The target was 30S ribosomal protein S6 from Deinococcus, with this sequence: MNQYDLNLILNPNLSAEQLQTEREYIETAVKNAGAEITNLDDVGNRRLAYAVGKDREGYYLMYTIRAGGNPERDIATSLRLRDNVRRILVVRDRPEQRTKKA

The starting antibody Fv, its heavy (HC) and light (LC) chains each numbered sequentially, was: VH: EVQLQQSGTVLARPGASVKMSCKASGYTFRFYAIHWVKQRPGQGLEWIGTIDDFMGIISYNQKFKGKAKLTAVTSASTAYMEVSSLTNEDSAVYYCTRLIDGGDDDTDYWGQGTSVTVSS VL: DVLMTQTPLSLPVSLGDQASISCRSSQSLLHDDGNTYLEWYLQKPGQSPKLLIYKVSNRASGVPDRFSGSGSGTDFTLKISRVEAEDLGVYYCFQDGDDLTFGGGTKLEIK

Folding the sequences together gives this model.
């Protein structure tokens, strides 16, 4: 079983009900990819260090997930279907490997 | 308590490179971008670039592309900047900072600065 | 890209005076999201810069209410209602757009 970070930036202007809808979709997408959520950091709205479309703010969610396979592509493909999910990063939690992408 | 601790003073020769560090503590490093700022003696502030570890994105002031290189080691909560091909114009204090971004704190945090002196 | 011009370059004051510092940008700082990401910083002698005001008029945590910011578009003002000794230093305006730009600074000093 490998651990992955699933870092998401969502539409900053979601109501509580809309946010819950997206969180439920994300949880389902992770489960359908054969993965398990082990932690969620609901970080909230942040000003972006770079533009995301016309937004200078975004709603940040960070999930920690575990999987026996390689869930990255399946999760990303599923979450791209959501207009409210603006950016997706799925990376395996390997400290040496993370510095290569940052 | 949020802190950004920078590496010590550097004396360097023209043409060399220097790599300086910025170690964060008191918060979750990957949730906040780190910006780098240059200040020559007796002069103002100049943005060099930004590293956003959350999405793995690095942005540079065009003036510093090829001069500065930003990296980070998330597991060590540390950002790095390397300045290459040093000249007298690179003698400055270099700050790392976590600018205000709408998080828990309605404020910013700055490192104490790294002084680089390039002597001929 | 975006030039930030501060006036005056030096502002001598007596303690207790009102002080006013101006910042002008070469283009509007109003973003498509309706926000203006204009900030003010103070750098005291021998110290790192520190945020005073963000989004034009919001005081950062711990900043006294004698500091106020105002303005829109290309013209912005930082006002100090009663200058204290701890307010002395160099003030910078700052914009966070496509690039990040500081003004040239205004030195607040005792007459």
């Amino acid at each position: 079983m490998n651990q992955y970070d699933l870092n998401l930036i969502l539409n900053p202007n979601l109501s509580a009900e809309q946010l819950q809808t997206e969180r439920e979709y994300i949880e389902t997408a992770v489960k359908n990819a054969g993965a398990e959520i082990t932690n969620l950091d609901d970080v909230g709205n942040r000003r972006l260090a770079y533009a995301v479309g016309k937004d200078r703010e975004g709603y940040y969610l960070m999930y920690t997930i575990r999987a026996g396979g390689n869930p990255e592509r399946d999760i990303a493909t599923s979450l791209r279907l959501r207009d409210n999910v603006r950016r997706i990063l799925v990376v395996r939690d390997r400290p040496e490997q993370r510095t290569k992408k940052a | 308590e949020v802190q950004l601790q920078q590496s010590g003073t550097v004396l360097a020769r023209p043409g060399a490179s220097v790599k300086m560090s910025c170690k964060a503590s008191g918060y979750t490093f990957r949730f906040y971008a780190i910006h780098w700022v240059k200040q020559r003696p007796g002069q103002g502030l100049e943005w060099i670039g930004t590293i956003d570890d959350f999405m793995g994105i690095i942005s540079y002031n065009q003036k510093f592309k090829g001069k500065a290189k930003l990296t980070a080691v998330t597991s060590a909560s540390t950002a790095y900047m390397e300045v290459s091909s040093l000249t007298n114009e690179d003698s400055a204090v270099y700050y790392c900072t976590r600018l205000i971004d709408g998080g828990d704190d309605d404020t910013d945090y700055w490192g104490q600065g790294t002084s680089v002196t390039v002597s001929s | 890209d975006v030039l930030m011009t501060q006036t005056p370059l030096s502002l001598p004051v007596s303690l207790g005076d009102q002080a006013s510092i101006s910042c002008r940008s070469s283009q509007s700082l109003l973003h498509d999201d309706g926000n203006t990401y204009l900030e003010w910083y103070l750098q005291k002698p021998g110290q790192s810069p520190k945020l005073l005001i963000y989004k034009v008029s919001n005081r950062a945590s711990g900043v006294p209410d004698r500091f106020s910011g105002s303005g829109s578009g290309t013209d912005f003002t930082l006002k100090i209602s009663r200058v204290e000794a701890e307010d002395l230093g160099v003030y910078y305006c700052f914009q966070d757009g496509d690039d990040l730009t500081f003004g040239g600074g205004t030195k607040l000093e005792i007459k």

All structures and binding effects described here came from predictions, not measurements.

In round 1, with HC p.Gly56Arg in CDR-H2 and HC p.Gly102Pro in CDR-H3 included, the binder was predicted to outbind the starting design. HC Gly56 had made no steady contact, whereas arginine lay against Leu89 and Val91 on a target strand. Arginine has a long hydrocarbon stem, which can cover nonpolar side chains while its charged tip stays in water. HC Pro102 only grazed target Glu57, much as the glycine had grazed Asn45 and Arg46, but may have stiffened the loop. The pair could not be credited separately, and both entered the baseline, the best design so far.

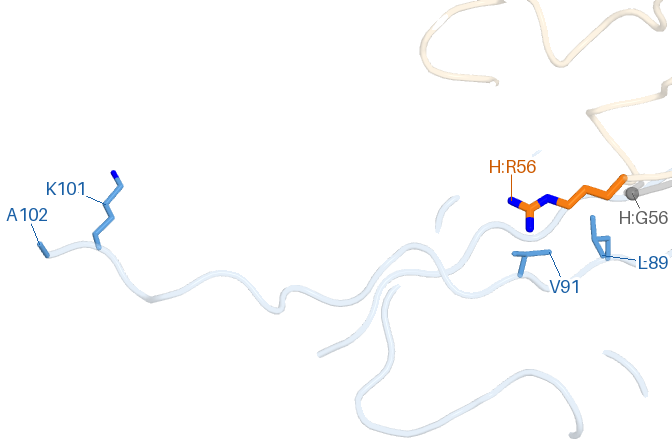
HC p.Gly56Arg is shown near target Leu89 and Val91, with the old side chain gray, the new one orange and target residues blue. Here and below, any dashes link polar atoms that lie close in one sampled model; the text follows the consensus of the predictions, so the two can differ.

In round 2, with HC p.Leu99Trp in CDR-H3 and LC p.His31Asn and LC p.Asp32Glu in CDR-L1, the modelled binder held the target more firmly than the baseline did. HC Trp99 rested on target Arg47 as leucine had, but offered an aromatic face, a good partner for a cation. LC position 31 traded packing on target Arg56 for a hydrogen bond to the backbone of target Lys54. LC Glu32, a methylene longer than aspartate, kept its packing on that loop lysine and added a salt bridge. Any of these could have helped, and all three were carried forward.

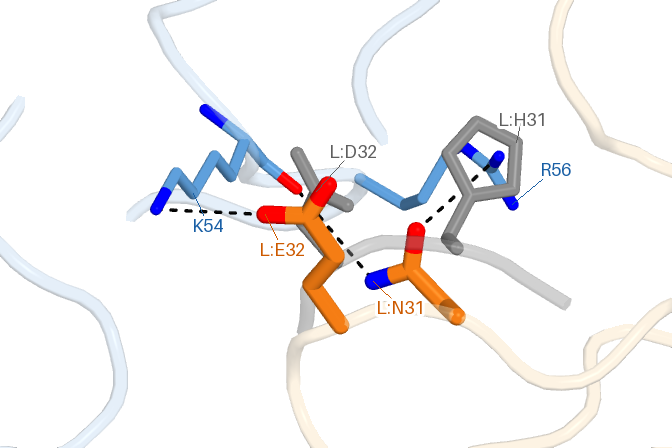
LC p.His31Asn and LC p.Asp32Glu are shown with target Lys54 and Arg56.

In round 3, HC p.Met55Asp and HC p.Ser59Trp in CDR-H2, with LC p.Phe94Tyr in CDR-L3, gave a predicted loss of affinity. HC Met55 had spread across target Asn7, Ile9, Arg87 and Leu89. Aspartate exchanged that coverage for a salt bridge to Arg87, and neighboring HC Arg56 lost its packing too. HC Trp59 replaced a hydrogen bond to the target Ala49 backbone with packing on Ala49 and Tyr50, while LC position 94 remained marginal. A short, charged side chain probably suited this largely nonpolar patch poorly. The baseline was kept.

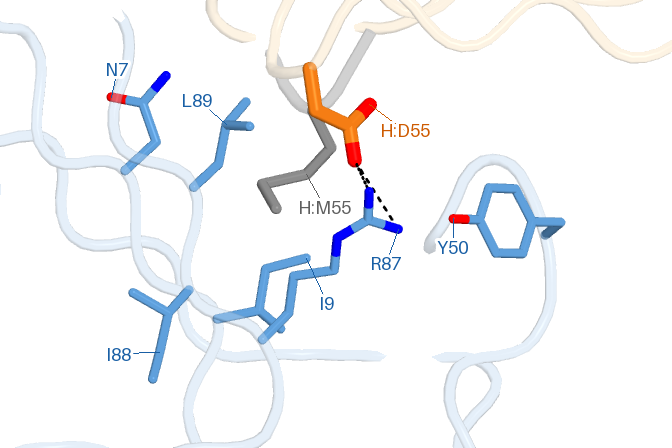
HC p.Met55Asp is shown with target Asn7, Ile9, Tyr50, Arg87, Ile88 and Leu89.

In round 4, once HC p.Asp52Asn in CDR-H2 and LC p.Tyr37Phe in CDR-L1 were introduced, the binder was expected to bind more loosely. HC Asp52 had hydrogen-bonded to target Tyr50 and Tyr60 and packed on Tyr50; the neutral amide kept only the Tyr60 bond. LC Phe37 lay on target Arg56 and Glu57 just as tyrosine had, although nearby LC Asn31 lost its backbone bond. Either mutation could have been responsible, and neither was retained.

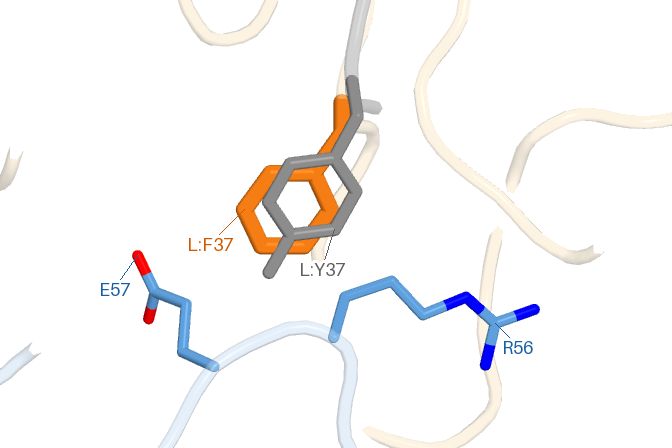
LC p.Tyr37Phe is shown with target Arg56 and Glu57.

In round 5, the variant with HC p.Tyr32Arg in CDR-H1 and LC p.Tyr37Phe was computed to perform worse against the target than the baseline. HC Tyr32 had both packed on and hydrogen-bonded to target Arg46. Arginine kept the packing but lost the bond and brought two positive charges together, a plausible penalty. HC Phe31 also lost its backbone hydrogen bond to that residue. LC Phe37 again preserved its packing, so any cost of the missing hydroxyl stayed unclear. Both were dropped.

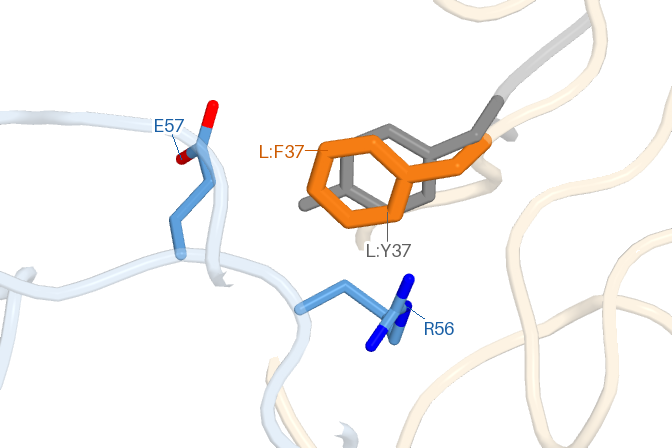
LC p.Tyr37Phe is shown beside target Arg56 and Glu57.

In round 6, the predicted effect of HC p.Tyr32Lys with HC p.Phe54Leu, in CDR-H2, was strongly unfavorable for binding. HC Lys32 scarcely reached target Arg46, giving up the ring's packing and the hydroxyl's bond. HC Leu54 kept its backbone hydrogen bond to target Asn7 and its packing on Tyr60 and Met62, but no longer packed on Asn7. The larger disruption was at HC position 32, where a cation again seemed a poor partner for arginine. The baseline stood.

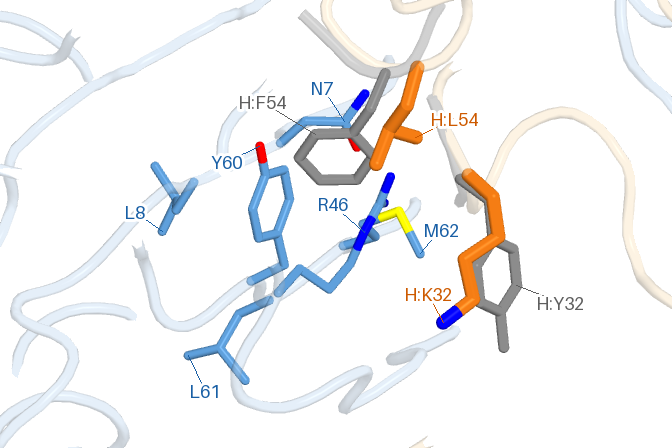
HC p.Phe54Leu and HC p.Tyr32Lys are shown with target Asn7, Arg46, Tyr60 and Met62.

In round 7, with HC p.Arg30Lys in CDR-H1 and HC p.Asp52Leu included, the binder was predicted to track the baseline closely. HC Lys30 still packed on target Met62 but lacked arginine's salt bridge to Asp5. HC Leu52 could not hydrogen-bond to the target tyrosines and only brushed Val52 and Tyr60. New contacts elsewhere, including HC Trp47 on target Tyr50, may have compensated. Evidently the HC Asp52 bonds were dispensable in this setting, which cautioned against blaming round 4 on them alone. Neither mutation was kept.

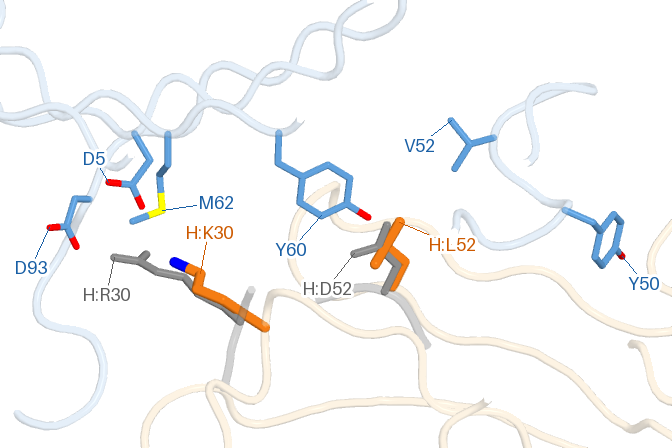
HC p.Arg30Lys and HC p.Asp52Leu are shown with target Asp5, Tyr50, Val52, Tyr60 and Met62.

In round 8, with HC p.Asp52Thr and HC p.Arg56Ile, the modelled binder held the target less firmly. HC Thr52 lost the contacts with both target tyrosines and made only glancing contact with Ala49. HC Ile56 reached target Leu89 but not Val91, so a more hydrophobic residue actually covered less of the patch. Farther away, LC Glu32 lost its salt bridge to target Lys54. These losses may have added up, and the baseline was unchanged.

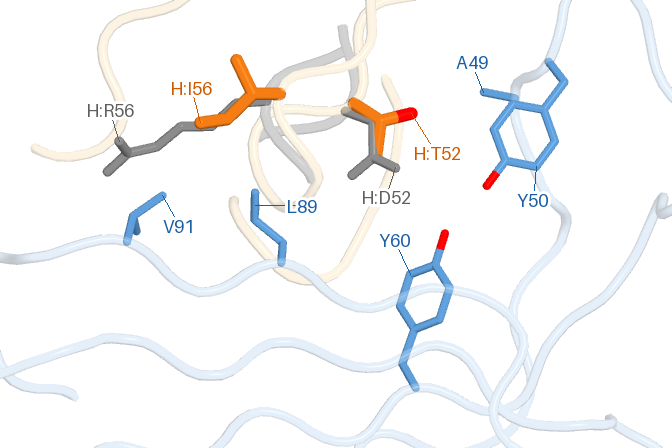
HC p.Arg56Ile and HC p.Asp52Thr are shown with target Ala49, Tyr50, Tyr60, Leu89 and Val91.

In round 9, HC p.Arg30Lys, HC p.Phe54Leu and HC p.Arg56Gln together gave roughly unchanged predicted affinity. HC Lys30 again lacked the bridge to target Asp5, while HC Leu54 reproduced phenylalanine's contacts with Asn7, Tyr60 and Met62. HC Gln56, like isoleucine, reached only target Leu89, so losing Val91 was not necessarily costly. Leucine's tolerance here pointed toward HC Lys32 as the main problem in round 6, without proving it. None was carried forward.

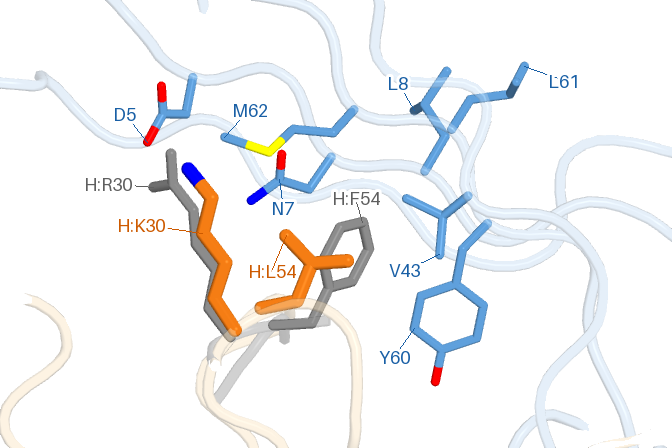
HC p.Phe54Leu and HC p.Arg30Lys are shown with target Asp5, Asn7, Tyr60 and Met62.

In round 10, once HC p.Tyr32Leu, HC p.Asp101Tyr in CDR-H3 and LC p.Tyr37Gln were introduced, the binder was expected to bind more loosely. HC Leu32 made little contact with target Arg46. HC Tyr101 packed on target Arg46 and Arg47, but gave up aspartate's hydrogen bond to the Arg47 backbone and its negative charge. LC Gln37 left target Arg56 and Glu57 and merely brushed Arg47. The new ring apparently did not make up for the rings and charge removed from this basic surface. All were discarded.

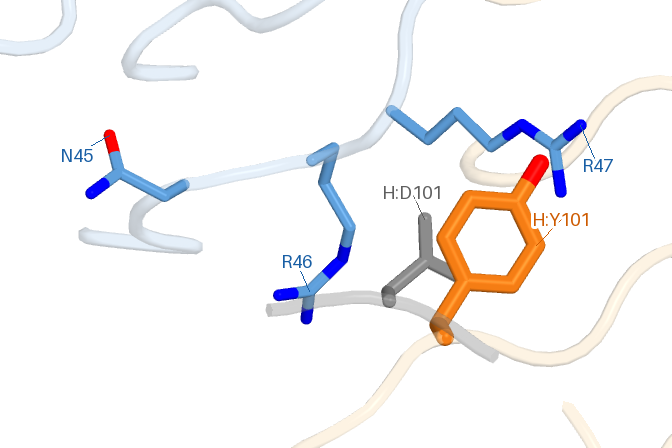
HC p.Asp101Tyr is shown with target Asn45, Arg46 and Arg47.

In round 11, the variant with HC p.Asp101Lys and HC p.Asp104Gly in CDR-H3, plus LC p.Tyr37Asp, was computed to perform far worse than the baseline. HC Lys101 still packed on target Arg46 but lost the bond to the Arg47 backbone. HC Gly104 made no steady contact where aspartate had formed a salt bridge with Arg46. LC Asp37 hardly touched target Arg56, despite the complementary charge. Making CDR-H3 more positive beside two target arginines probably hurt, as may the loss of the LC ring. The baseline remained.

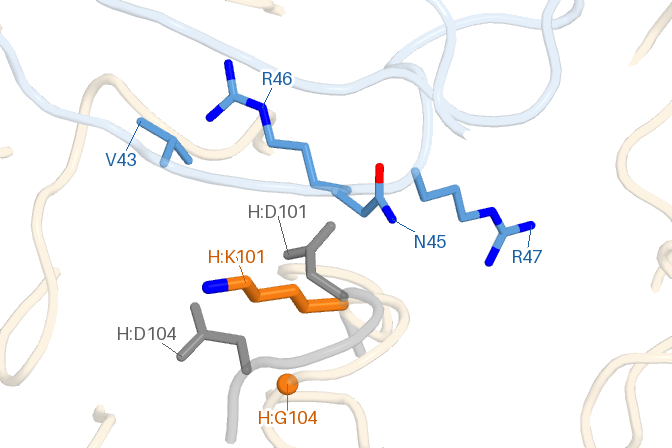
HC p.Asp101Lys and HC p.Asp104Gly are shown with target Asn45, Arg46 and Arg47.

In round 12, the predicted effect of HC p.Pro102Gly with LC p.Asn31His, both returns to starting residues, was unfavorable. In the baseline, HC Pro102 had settled against target Asn45, Arg46 and Glu57; glycine only skimmed the first two, and HC Trp99 lost its packing on Arg47. LC His31 kept the bond to the target Lys54 backbone and added packing on Arg56. The contacts therefore suggested that proline mattered more, perhaps by holding CDR-H3 in shape. Both reversions were rejected.

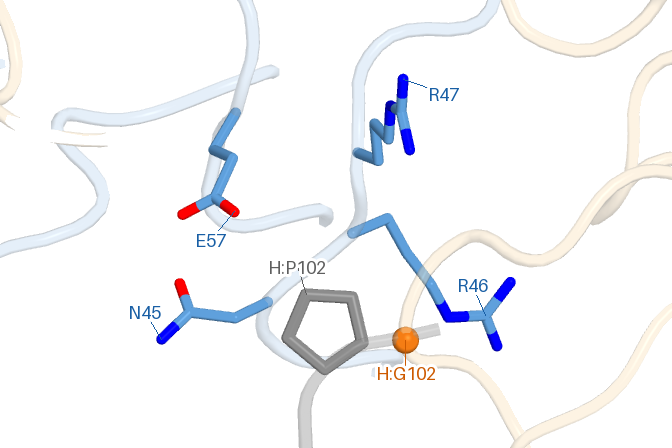
HC p.Pro102Gly is shown with target Asn45, Arg46, Arg47 and Glu57.

In round 13, with HC p.Met55Arg and LC p.Tyr37Arg included, the binder was predicted to underperform the baseline by a wide margin. The complex could not be modelled with confidence, so no new contacts could be read. Chemistry offered a guess: HC Met55 had packed on target Arg87 and LC Tyr37 on target Arg56, so each mutation risked repulsion while removing a well-placed neutral side chain. Neither was kept.

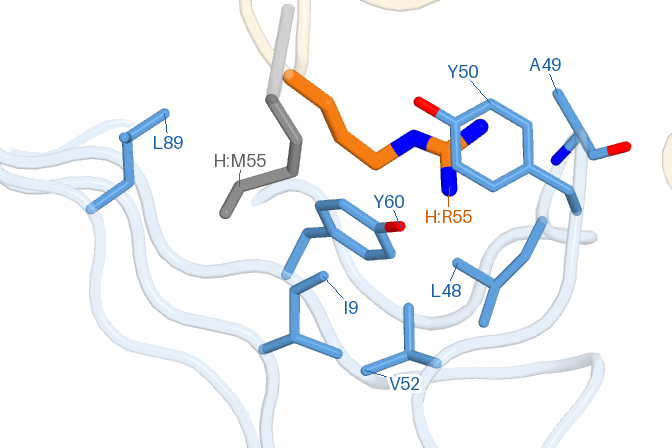
HC p.Met55Arg is shown with target Ile9, Tyr50, Tyr60 and Leu89.

In round 14, with HC p.Arg30Lys and HC p.Ile100Gly in CDR-H3, the modelled binder held the target more firmly. This time HC Lys30 preserved both the salt bridge to target Asp5 and the packing on Met62. HC position 100 only grazed target Arg47 before and after, so the mutated residues' own contacts did not explain the gain. Elsewhere, HC His35 gained packing on target Ala49 and HC Phe54 on Leu8 and Ile9, while HC Asp52 and HC Asp101 each lost a hydrogen bond. Removing isoleucine's bulk may have let the loops settle differently, though it was not tested alone. Both mutations joined the baseline.

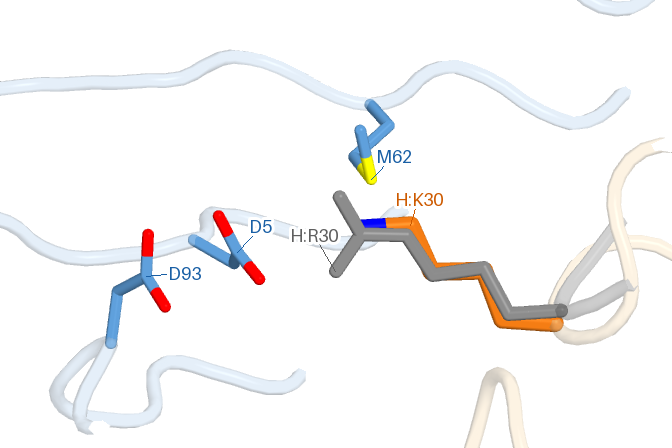
HC p.Arg30Lys is shown with target Asp5, Met62 and Asp93.

In round 15, HC p.Phe31Trp and HC p.Tyr32Leu, neighbors in CDR-H1, gave a predicted loss of affinity. HC Trp31 covered the same target residues as phenylalanine, Asp41, Val43 and Met62, but lost the backbone hydrogen bond to Arg46. HC Leu32 packed on target Arg46 yet had no hydroxyl to bond with it. Weaker polar anchoring of this arginine was the likely cost, and both were dropped.

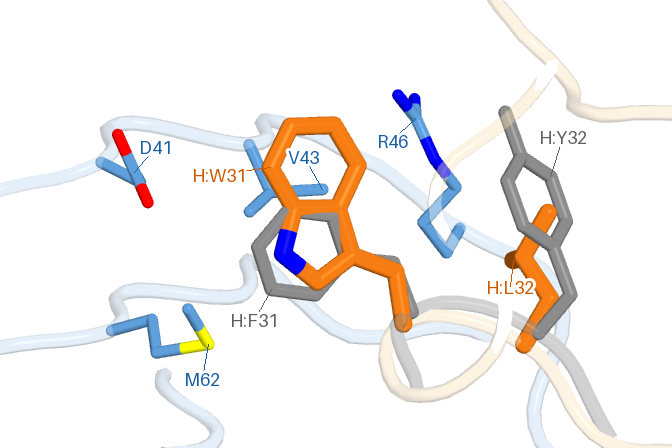
HC p.Phe31Trp and HC p.Tyr32Leu are shown with target Asp41, Val43, Arg46 and Met62.

In round 16, once HC p.Trp99Asp and LC p.Glu32Asp were introduced, the binder was expected to bind much more loosely. HC Asp99 still touched target Arg47 but formed no salt bridge in return for the lost ring, and HC His35 and HC Pro102 both lost packing. The shorter LC Asp32 stayed against target Lys54 without bridging to it. Opposite charge seemed insufficient without the right shape and reach. Neither mutation was retained.

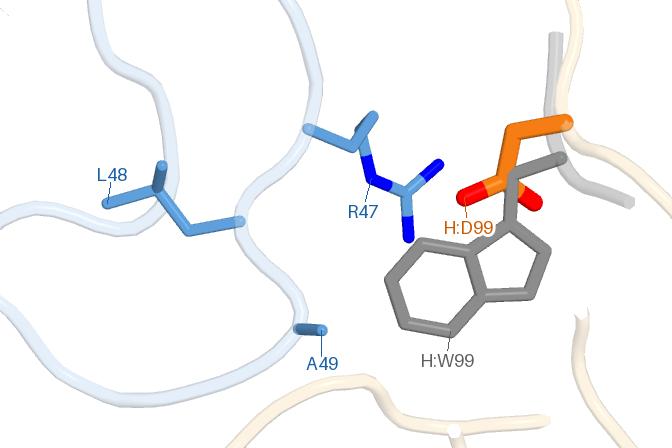
HC p.Trp99Asp is shown with target Arg47, Leu48 and Ala49.

The best design overall came from round 14. It carried HC p.Arg30Lys, p.Gly56Arg, p.Leu99Trp, p.Ile100Gly and p.Gly102Pro, together with LC p.His31Asn and p.Asp32Glu. It was predicted to bind far better than the starting design, and its interface was modelled with confidence.

Its sequence was: VH: EVQLQQSGTVLARPGASVKMSCKASGYTFKFYAIHWVKQRPGQGLEWIGTIDDFMRIISYNQKFKGKAKLTAVTSASTAYMEVSSLTNEDSAVYYCTRWGDPGDDDTDYWGQGTSVTVSS VL: DVLMTQTPLSLPVSLGDQASISCRSSQSLLNEDGNTYLEWYLQKPGQSPKLLIYKVSNRASGVPDRFSGSGSGTDFTLKISRVEAEDLGVYYCFQDGDDLTFGGGTKLEIK

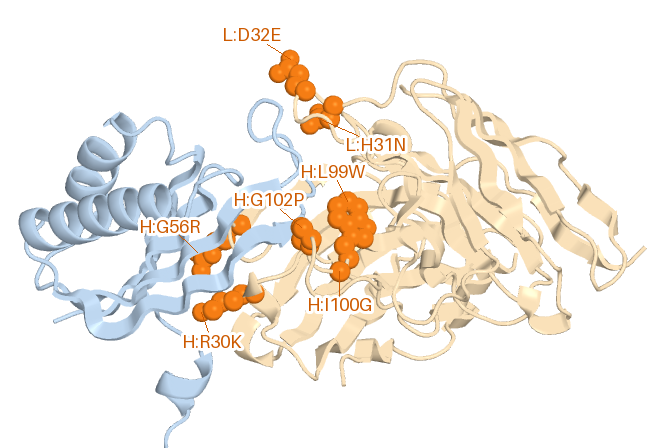
The whole final complex is shown with the target pale blue, the binder pale orange and side chains that differ from the start as orange spheres.

Although mutations were always tested in groups, the predictions favored meeting the target's basic surface with aromatic rings and well-placed acids. Target Arg46 was served by HC Tyr32, HC Asp101 and the HC Phe31 backbone, with HC Pro102 packed alongside. Target Arg47 took HC Trp99 and salt bridges from LC Glu39 and LC Asp96. Target Lys54 suited the longer acid LC Glu32, and target Arg56 the ring of LC Tyr37.

Across the target's strands, the predictions favored broad packing: HC Phe31 on Val43 and Met62, HC Phe54 or possibly leucine on Asn7 and Tyr60, flexible HC Met55 on Ile9 and Leu89, and a long side chain such as HC Arg56 over Leu89 and Val91. HC Lys30 and LC Lys55 paired with target Asp5 and Glu57, and glycine sufficed at HC position 100.

The predictions disfavored positive charge facing target arginines, short acids in place of large packing residues, and removal of the CDR-H3 acids. Every variant that replaced HC Tyr32, HC Met55 or LC Tyr37 was predicted to bind less well, making these the residues to change most cautiously.